A nanobody against the polar strands of a Weissella cibaria DUF4097 protein

A surface of threonines, carboxylates and lysines is comfortable in water, and a binder must repay the cost of desolvating it with well-placed polar partners and close packing. That was the problem posed by this site, a set of strands and adjoining loops on a DUF4097 domain-containing protein from Weissella cibaria. All the structures and changes in binding described here were computed, and none was measured.

The target sequence was: MRLENVTGDTVKSEAENGATRLQNVTLKSAHITTDNGQVKLNNTTLTEMSDVTAENGQVVLQGVTAPGITIKTDSGYLTAQGFDLPAGAKDYQTGDQNKALHVQTTNGMIQLKK

The starting nanobody, 118 residues long, was: EVQLVESGGGLVQPGGSLRLSCTASGMISRIYIMGWYRQAPGNQRELAATILELGITYYADSVKGRFTISRDKNTVYLQMNSLKPEDTAVYYCHLRARVPGYGIGDYWGQGTQVTVSS

Computed backbone of the complex, before any changes:
Amino acid sequence: MRLENVTGDTVKSEAENGATRLQNVTLKSAHITTDNGQVKLNNTTLTEMSDVTAENGQVVLQGVTAPGITIKTDSGYLTAQGFDLPAGAKDYQTGDQNKALHVQTTNGMIQLKK
Amino acid sequence: EVQLVESGGGLVQPGGSLRLSCTASGMISRIYIMGWYRQAPGNQRELAATILELGITYYADSVKGRFTISRDKNTVYLQMNSLKPEDTAVYYCHLRARVPGYGIGDYWGQGTQVTVSS
């Protein structure tokens, strides 16, 4: 799934191997699930609770505006630029968790960039 | 074919408690999300609580602090405490799962009625 320059309400994407890319998008919420696909959110605003789940895929969040962000991995690793991420952390959260973008992976990496 | 069986609804007085349960069965290779939605008469269905595969939980503002979602394997629970008349609704179990041959999809239970009344 690929969305560019879109303003909308709720988006749902469910794909085992397909890539998901949101660029210059404003939504209330997004619900994205993939096993091996890459998920990239770039210059994207989310105003309500959203979730991204990837098993082995990589998730890249760049220029994301949301009331909060929660990232968590079981066996992957987290990188952050412009955020206070403790060394070796398997999870990180900031802002309003109840309306946050929740991102989780099993083995995939999560990159959080401003 | 995936089936969700809900139980635990009923009639309770204000301030009371109920525990909903929902068991997913069928050919499921992986569960990504389980949750509870509710729909009062004349309203749209709304998310009440959700639990992600790694244990991340979310609660609607209207139930936060009173409801607790938990999961054990293919069963999701909703402990509902300090119930109010405004919690009266049909509660639907929600599942996002991978099913062999069909990929990733969303599945819904038939609903269980919760009525909070004097």
């Amino acid at each position: 799934m690929r969305l560019e320059n879109v303003t909308g309400d709720t988006v749902k994407s469910e794909a085992e191997n397909g890539a998901t890319r949101l660029q210059n998008v404003t939504l209330k919420s997004a619900h994205i699930t993939t096993d091996n696909g890459q998920v990239k959110l770039n210059n994207t605003t989310l105003t309500e609770m959203s979730d991204v789940t990837a098993e082995n895929g990589q998730v890249v969040l760049q220029g994301v505006t949301a009331p909060g962000i929660t990232i968590k991995t079981d066996s992957g690793y987290l990188t952050a630029q412009g955020f206070d991420l403790p060394a070796g952390a398997k999870d990180y959260q900031t802002g309003d968790q109840n309306k946050a973008l929740h991102v989780q992976t099993t083995n995939g990496m999560i990159q959080l960039k401003k | 074919e995936v089936q969700l069986v809900e139980s635990g609804g009923g009639l309770v007085q204000p301030g009371g408690s109920l525990r909903l349960s929902c068991t997913a069965s069928g050919m499921i290779s992986r569960i990504y999300i389980m949750g509870w939605y509710r729909q009062a008469p004349g309203n749209q269905r709304e998310l009440a609580a959700t639990i992600l595969e790694l244990g991340i939980t979310y609660y609607a503002d209207s139930v936060k602090g009173r409801f607790t979602i938990s999961r054990d394997k293919n069963t999701v629970y909703l402990q509902m405490n300090s119930l109010k008349p405004e919690d009266t609704a049909v509660y639907y179990c929600h599942l996002r799962a991978r099913v062999p041959g069909y990929g990733i999809g969303d599945y819904w239970g038939q609903g269980t009625q919760v009525t909070v009344s004097s």

Numbering runs sequentially along each chain and follows no antibody scheme. Each variant was made from the working design, the best up to that point, and compared with it.

The first variant changed tyrosine 58 to glycine in CDR2 and arginine 98 to isoleucine in CDR3. Tyr58 had rested against target Met49 and Asn98, while Arg98 had formed a salt bridge with target Asp35. Predicted binding after these mutations was much weaker, and no reliable pose emerged. Losing either the packing or the charge pair could have been responsible.

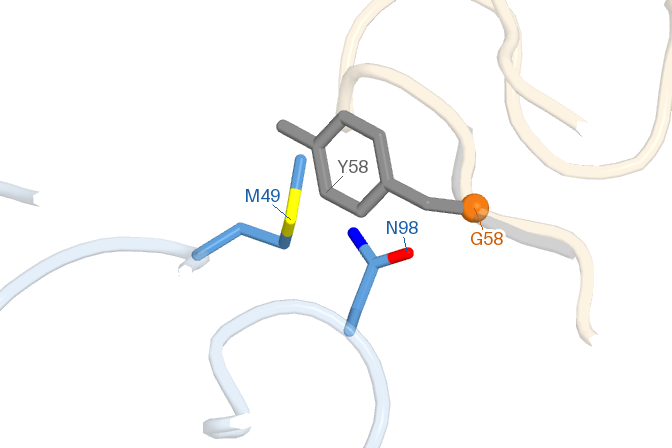
Tyrosine 58 to glycine, overlaid on the earlier pose near Met49 and Asn98, with the old side chain gray, the new one orange and target residues blue. Each close-up shows one of several predicted models, with close polar atoms joined by dashes; only those that persist from model to model count as bonds in the text.

Next came arginine 30 to tyrosine in CDR1, with leucine 54 to histidine in CDR2. Arg30 had paired with target Glu55 and hydrogen-bonded to Thr106. Leu54 had lain across target Lys72, Thr73, Asp74 and Gln104, its backbone hydrogen-bonding to Lys72 and Gln104. The mutations rendered the binder far less potent in the prediction. Its placement became uncertain, and their effects could not be separated.

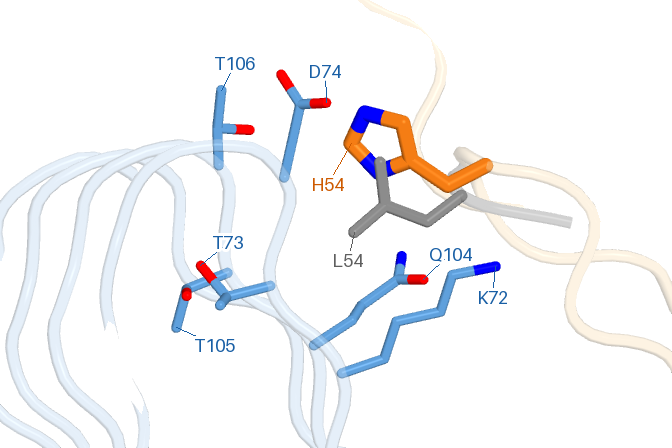
Leucine 54 to histidine, overlaid on the earlier pose near target Lys72, Thr73, Asp74 and Gln104.

Changing only tyrosine 58 to methionine replaced the ring lying on target Met49 and Asn98. Scoring suggested essentially unchanged binding, and the working design stayed. The methionine touched target Met49 and His102, while framework Asp61 gained a salt bridge to target Lys99. A flexible hydrophobic chain could apparently stand in for the ring.

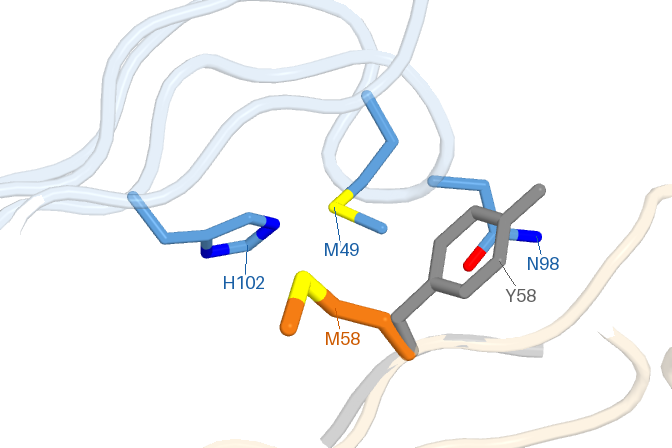
Tyrosine 58 to methionine, with target Met49, Asn98 and His102.

Arginine 96 to tyrosine altered a CDR3 residue that had lain against target Lys12, Glu14 and Thr33, ion-pairing with Glu14 and hydrogen-bonding to Thr33. In silico, the mutation lowered affinity sharply, leaving no dependable pose. The arginine's fit to the glutamate probably outweighed any repulsion from Lys12, and a neutral ring could not reproduce it.

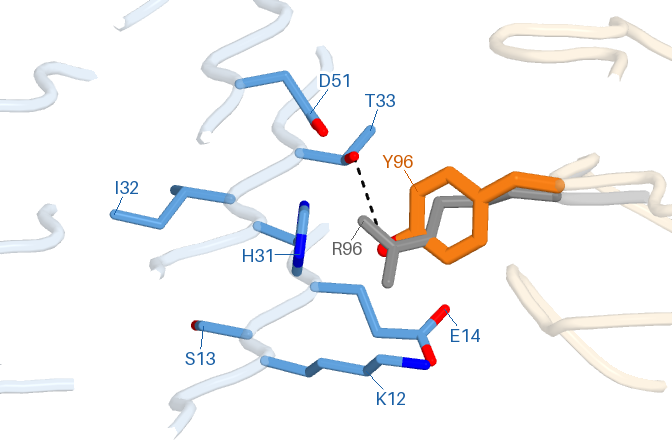
Arginine 96 to tyrosine, with target Lys12, Glu14 and Thr33.

Tyrosine 32 to methionine, in CDR1, replaced a residue that had covered target Thr33 and hydrogen-bonded to Asp35. Introduced into the binder, it gave a severely compromised predicted affinity and no trustworthy complex. Methionine offers neither a flat face nor a hydroxyl, and either may have mattered.

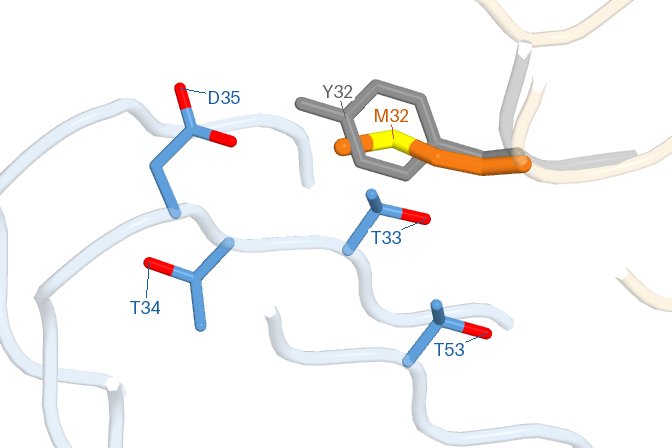
Tyrosine 32 to methionine, with target Thr33, Asp35 and Thr53.

Another variant combined leucine 52 to phenylalanine in CDR2 with arginine 98 to lysine. Leu52 had touched only target Gln104, and Arg98 had paired with Asp35. Modelled binding was stronger, and this became the working design. Phe52 reached target Asp51 and His102 as well as Gln104, while Lys98 kept the salt bridge and packed against Glu16 and Asp35. The ring's wider coverage was a plausible cause, although neither mutation was isolated here.

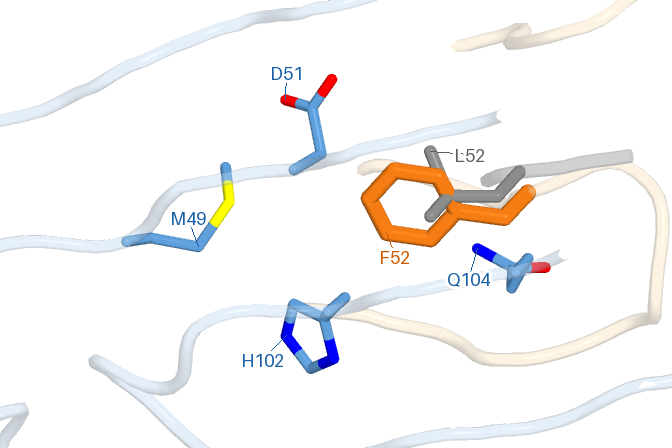
Leucine 52 to phenylalanine, with target Met49, Asp51, His102 and Gln104.

Isoleucine 104 to tyrosine enlarged a CDR3 side chain seated against target Glu14, Glu16, Thr33 and Thr34. This was predicted to render the binder much less potent, and no convincing pose was found. The space that suited a compact, branched residue was perhaps too tight for a ring.

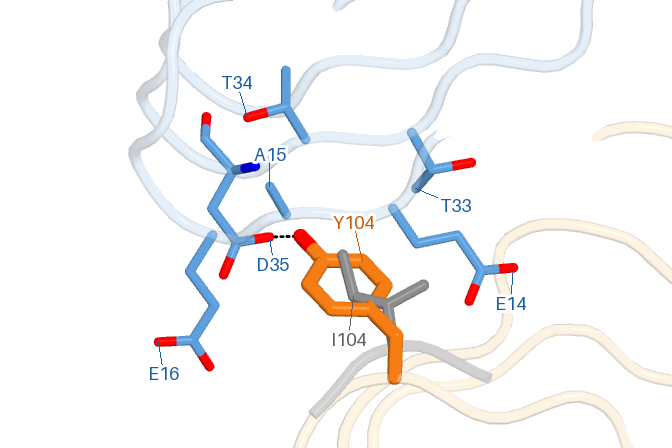
Isoleucine 104 to tyrosine, with target Glu14, Glu16, Thr33 and Thr34.

Arginine 30 to serine shortened the side chain that had paired with target Glu55 and hydrogen-bonded to Thr106. Scoring suggested far better binding, and the mutation was carried forward. Ser30 made no persistent contact itself, but binder Tyr32 now reached target Glu55 and Phe52 reached Met49, although binder Glu53 also came near the like-charged Glu55. Removing the long arginine may have let its neighbours settle, a gain that an exposed salt bridge need not match.

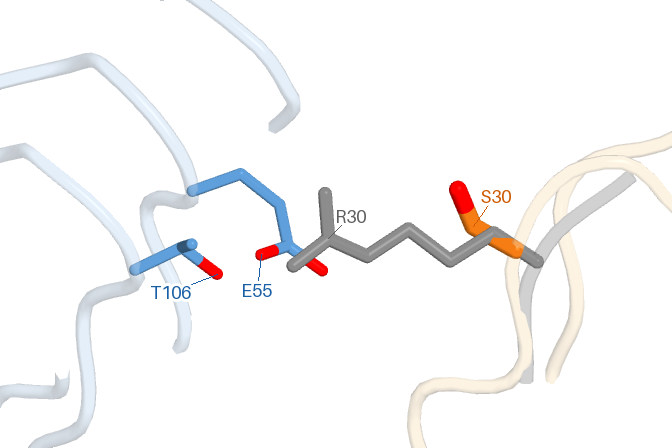
Arginine 30 to serine, with target Glu55 and Thr106.

Phenylalanine 52 to methionine was then paired with tyrosine 59 to threonine, both in CDR2. Phe52 had spanned target Met49, Asp51, His102 and Gln104, and the backbone of Tyr59 had hydrogen-bonded to Asn98. In silico, the pair lowered affinity. Thr59 preserved the backbone bond, but residue 52 no longer reached Met49, and framework Lys64 left target Asn98. Thinner packing was a likely cause, though either mutation could have contributed.

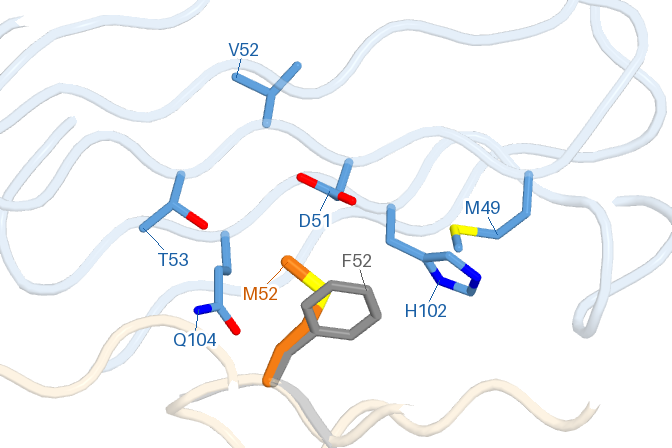
Phenylalanine 52 to methionine, with target Met49, Asp51, His102 and Gln104.

Isoleucine 56 to serine, in CDR2, replaced a hydrophobic residue lying against target Lys72, His102 and Gln104. Introduced into the binder, it improved the computed affinity and joined the working design. Ser56 hydrogen-bonded to His102, while Phe52 lost contact with Gln104. A small hydroxyl probably suited these polar neighbours better than a hydrocarbon that covered them without bonding.

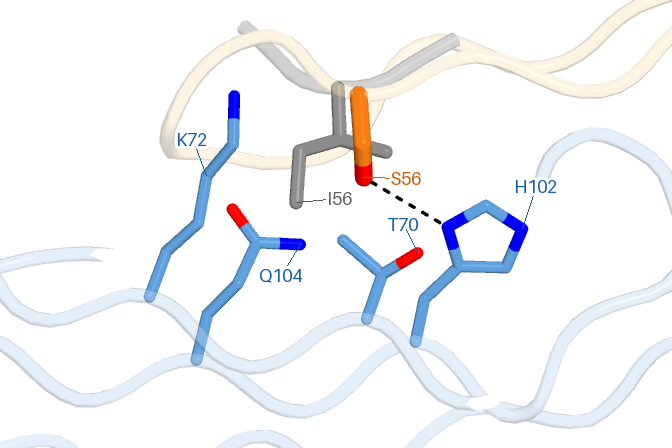
Isoleucine 56 to serine, with target Lys72, His102 and Gln104.

Serine 56 to proline then altered the residue hydrogen-bonded to target His102. Binding after this mutation was predicted to be much weaker. The proline only grazed His102, and the binder shifted, taking Tyr32 off target Thr33 and Leu54 off Gln104. Proline lacks the hydroxyl and also constrains the backbone, so it may have distorted the loop.

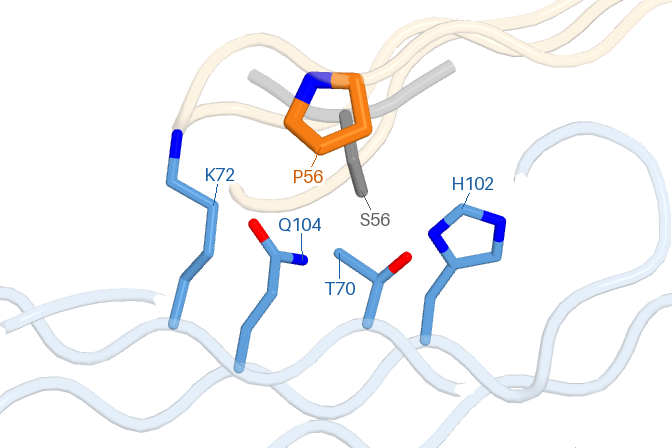
Serine 56 to proline, with target Lys72, His102 and Gln104.

Lysine 98 to leucine and aspartate 106 to tyrosine changed two charged CDR3 residues. Lys98 had paired with target Asp35, and Asp106 with target Lys12, close to Glu14. The mutations rendered the binder far less potent in the model. In a displaced pose, Leu98 met target Glu55, and Tyr106 lay on Glu14 and Thr33, hydrogen-bonding to the latter. These contacts apparently could not replace the lost salt bridges.

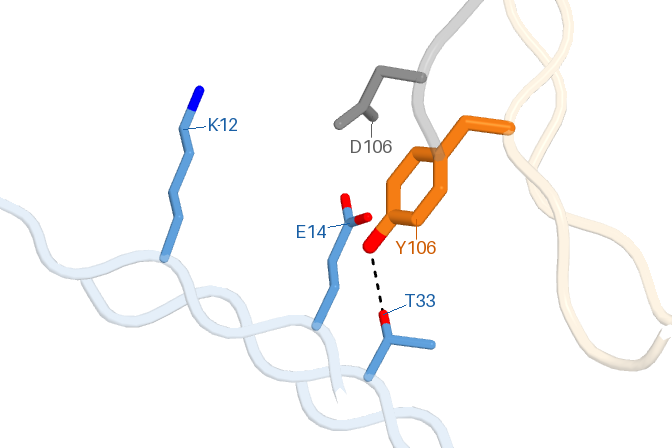
Aspartate 106 to tyrosine, with target Lys12, Glu14 and Thr33.

Aspartate 106 to asparagine, on its own, neutralized the partner of target Lys12 while keeping its size. Scoring suggested poorer binding. Asn106 hydrogen-bonded to target Thr33 and the pose moved, with Tyr32 leaving Thr33 and Phe52 leaving Asp51. Since the shape had hardly changed, the negative charge probably helped hold the binder in register.

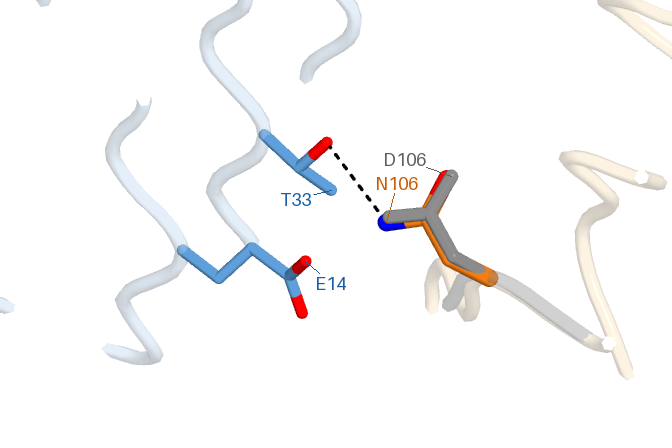
Aspartate 106 to asparagine near target Glu14 and Thr33, with the old binder overlaid on the new pose.

Serine 30 to aspartate was combined with tyrosine 32 to aspartate. In the working design, Ser30 by now hydrogen-bonded to target Glu55, and Tyr32 covered Thr33, Thr53 and Glu55. In silico, affinity fell steeply and the binder found no well-defined position. Added carboxylates near target Asp35 and Glu55 were probably repelled, though losing the ring might have sufficed.

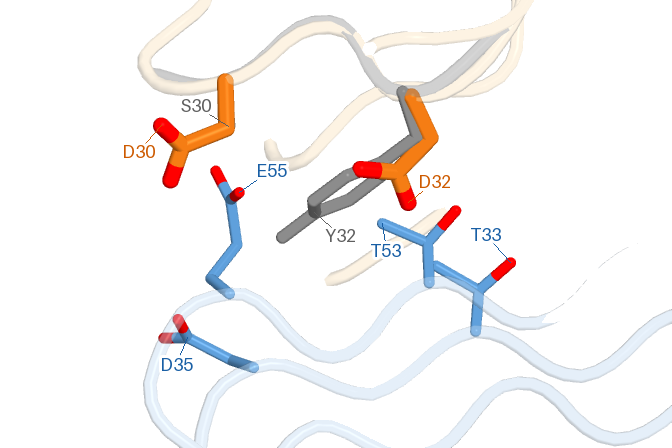
Tyrosine 32 to aspartate and serine 30 to aspartate, overlaid on the earlier pose near target Thr33, Asp35, Thr53 and Glu55.

Lysine 98 to arginine restored the original partner of target Asp35. Introduced into the binder, it left predicted affinity roughly conserved, and the lysine was retained. The salt bridge persisted, so either cation seemed to serve. This pointed to Phe52 as the likelier source of their earlier joint gain, although the design had changed since.

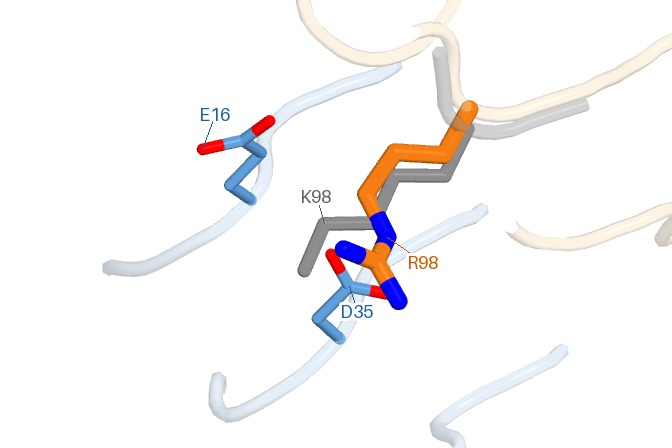
Lysine 98 to arginine, with target Glu16 and Asp35.

Tyrosine 58 to glutamine put an amide where the ring had met target Met49 and Asn98. Computed binding after the mutation was weaker. Gln58 still touched Met49 and hydrogen-bonded to the backbone of target Ala100, but Phe52 lost Met49 and Tyr59 lost its backbone bond to Asn98. Given that methionine had been tolerated, this position appeared to favor hydrophobic bulk.

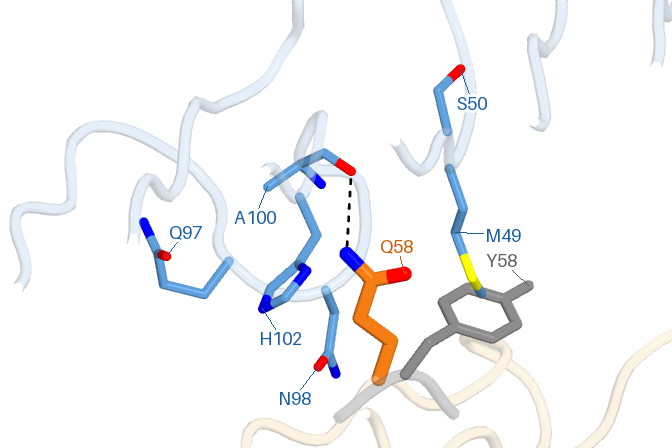
Tyrosine 58 to glutamine, with target Met49, Asn98 and Ala100.

Glutamate 53 to tyrosine removed a CDR2 charge lying near target Glu55. It was predicted to render the binder neither more nor less potent, and was not adopted. The Tyr53 backbone hydrogen-bonded to target Gln104, while Leu54 lost its backbone bond to Lys72. The repulsion may have been mild, or its relief offset by the rearrangement.

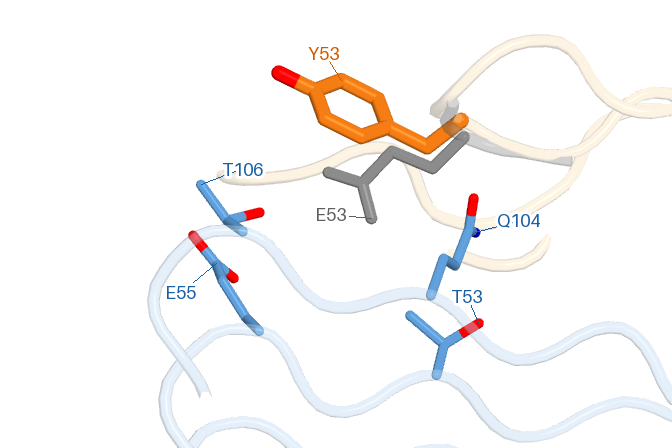
Glutamate 53 to tyrosine, with target Thr53, Glu55 and Gln104.

Aspartate 106 to lysine reversed the charge that paired with target Lys12 and sat near Glu14. Scoring suggested much poorer binding. Lys106 did form a salt bridge with Glu14, but the binder shifted, again taking Tyr32 off target Thr33 and Phe52 off Asp51. Every replacement of Asp106 had displaced the pose, suggesting that its pairing with Lys12 mattered specifically.

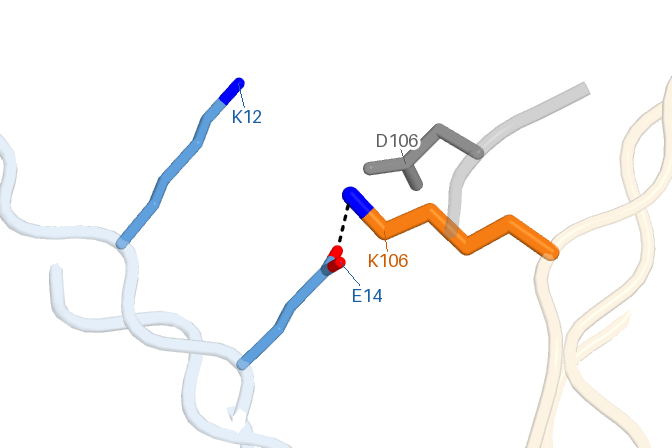
Aspartate 106 to lysine, with target Lys12 and Glu14.

Phenylalanine 52 to isoleucine replaced the ring lying on target Met49, Asp51 and His102. In silico, this greatly lowered affinity. Ile52 touched His102 and Gln104 but reached neither Met49 nor Asp51. Hydrophobicity alone seemed insufficient without the ring's reach, consistent with the leucine and methionine designs.

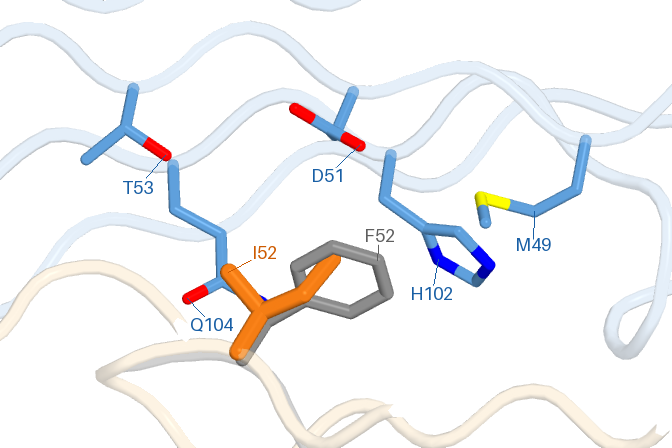
Phenylalanine 52 to isoleucine, with target Met49, Asp51, His102 and Gln104.

The best design overall carried arginine 30 to serine, leucine 52 to phenylalanine, isoleucine 56 to serine and arginine 98 to lysine. It was predicted to bind far better than the starting nanobody, with a confidently modelled interface.

Its sequence was: EVQLVESGGGLVQPGGSLRLSCTASGMISSIYIMGWYRQAPGNQRELAATIFELGSTYYADSVKGRFTISRDKNTVYLQMNSLKPEDTAVYYCHLRAKVPGYGIGDYWGQGTQVTVSS

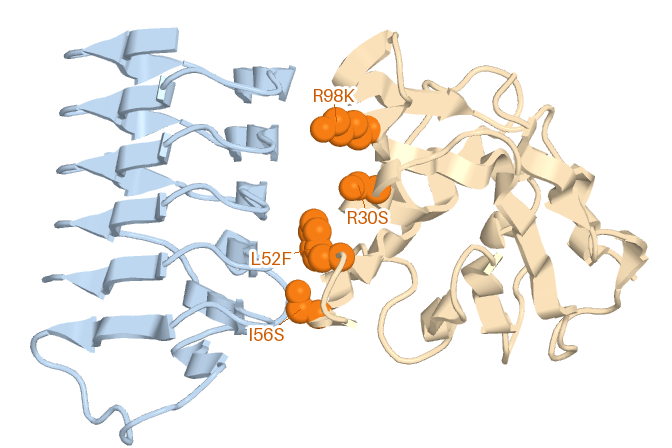
The final complex, with the target pale blue, the binder pale orange and side chains that differ from the start as orange spheres.

For this target, the predictions favored matched charges in the binder's CDR3: Arg96 against target Glu14 and Asp51, lysine or arginine at 98 against Asp35, and Asp106 against Lys12, with the compact Ile104 alongside. Packing was best supplied by binder Tyr32 over the target's threonines, Phe52 across Met49, Asp51 and His102, and tyrosine or methionine at 58 against Met49. Small serines were preferred at binder positions 30 and 56, beside target Glu55 and His102. Binder Leu54 and Tyr59 contributed backbone hydrogen bonds, though neither was varied alone.

The predictions argued against neutralizing or reversing Asp106, placing tyrosine at 96 or 104, giving up the rings at 32 and 52, putting proline at 56 or glutamine at 58, and adding acids at 30 and 32 together. A new hydrogen bond or salt bridge was not enough in itself, and the favored designs were those that preserved the pose while fitting each side chain to its neighbours.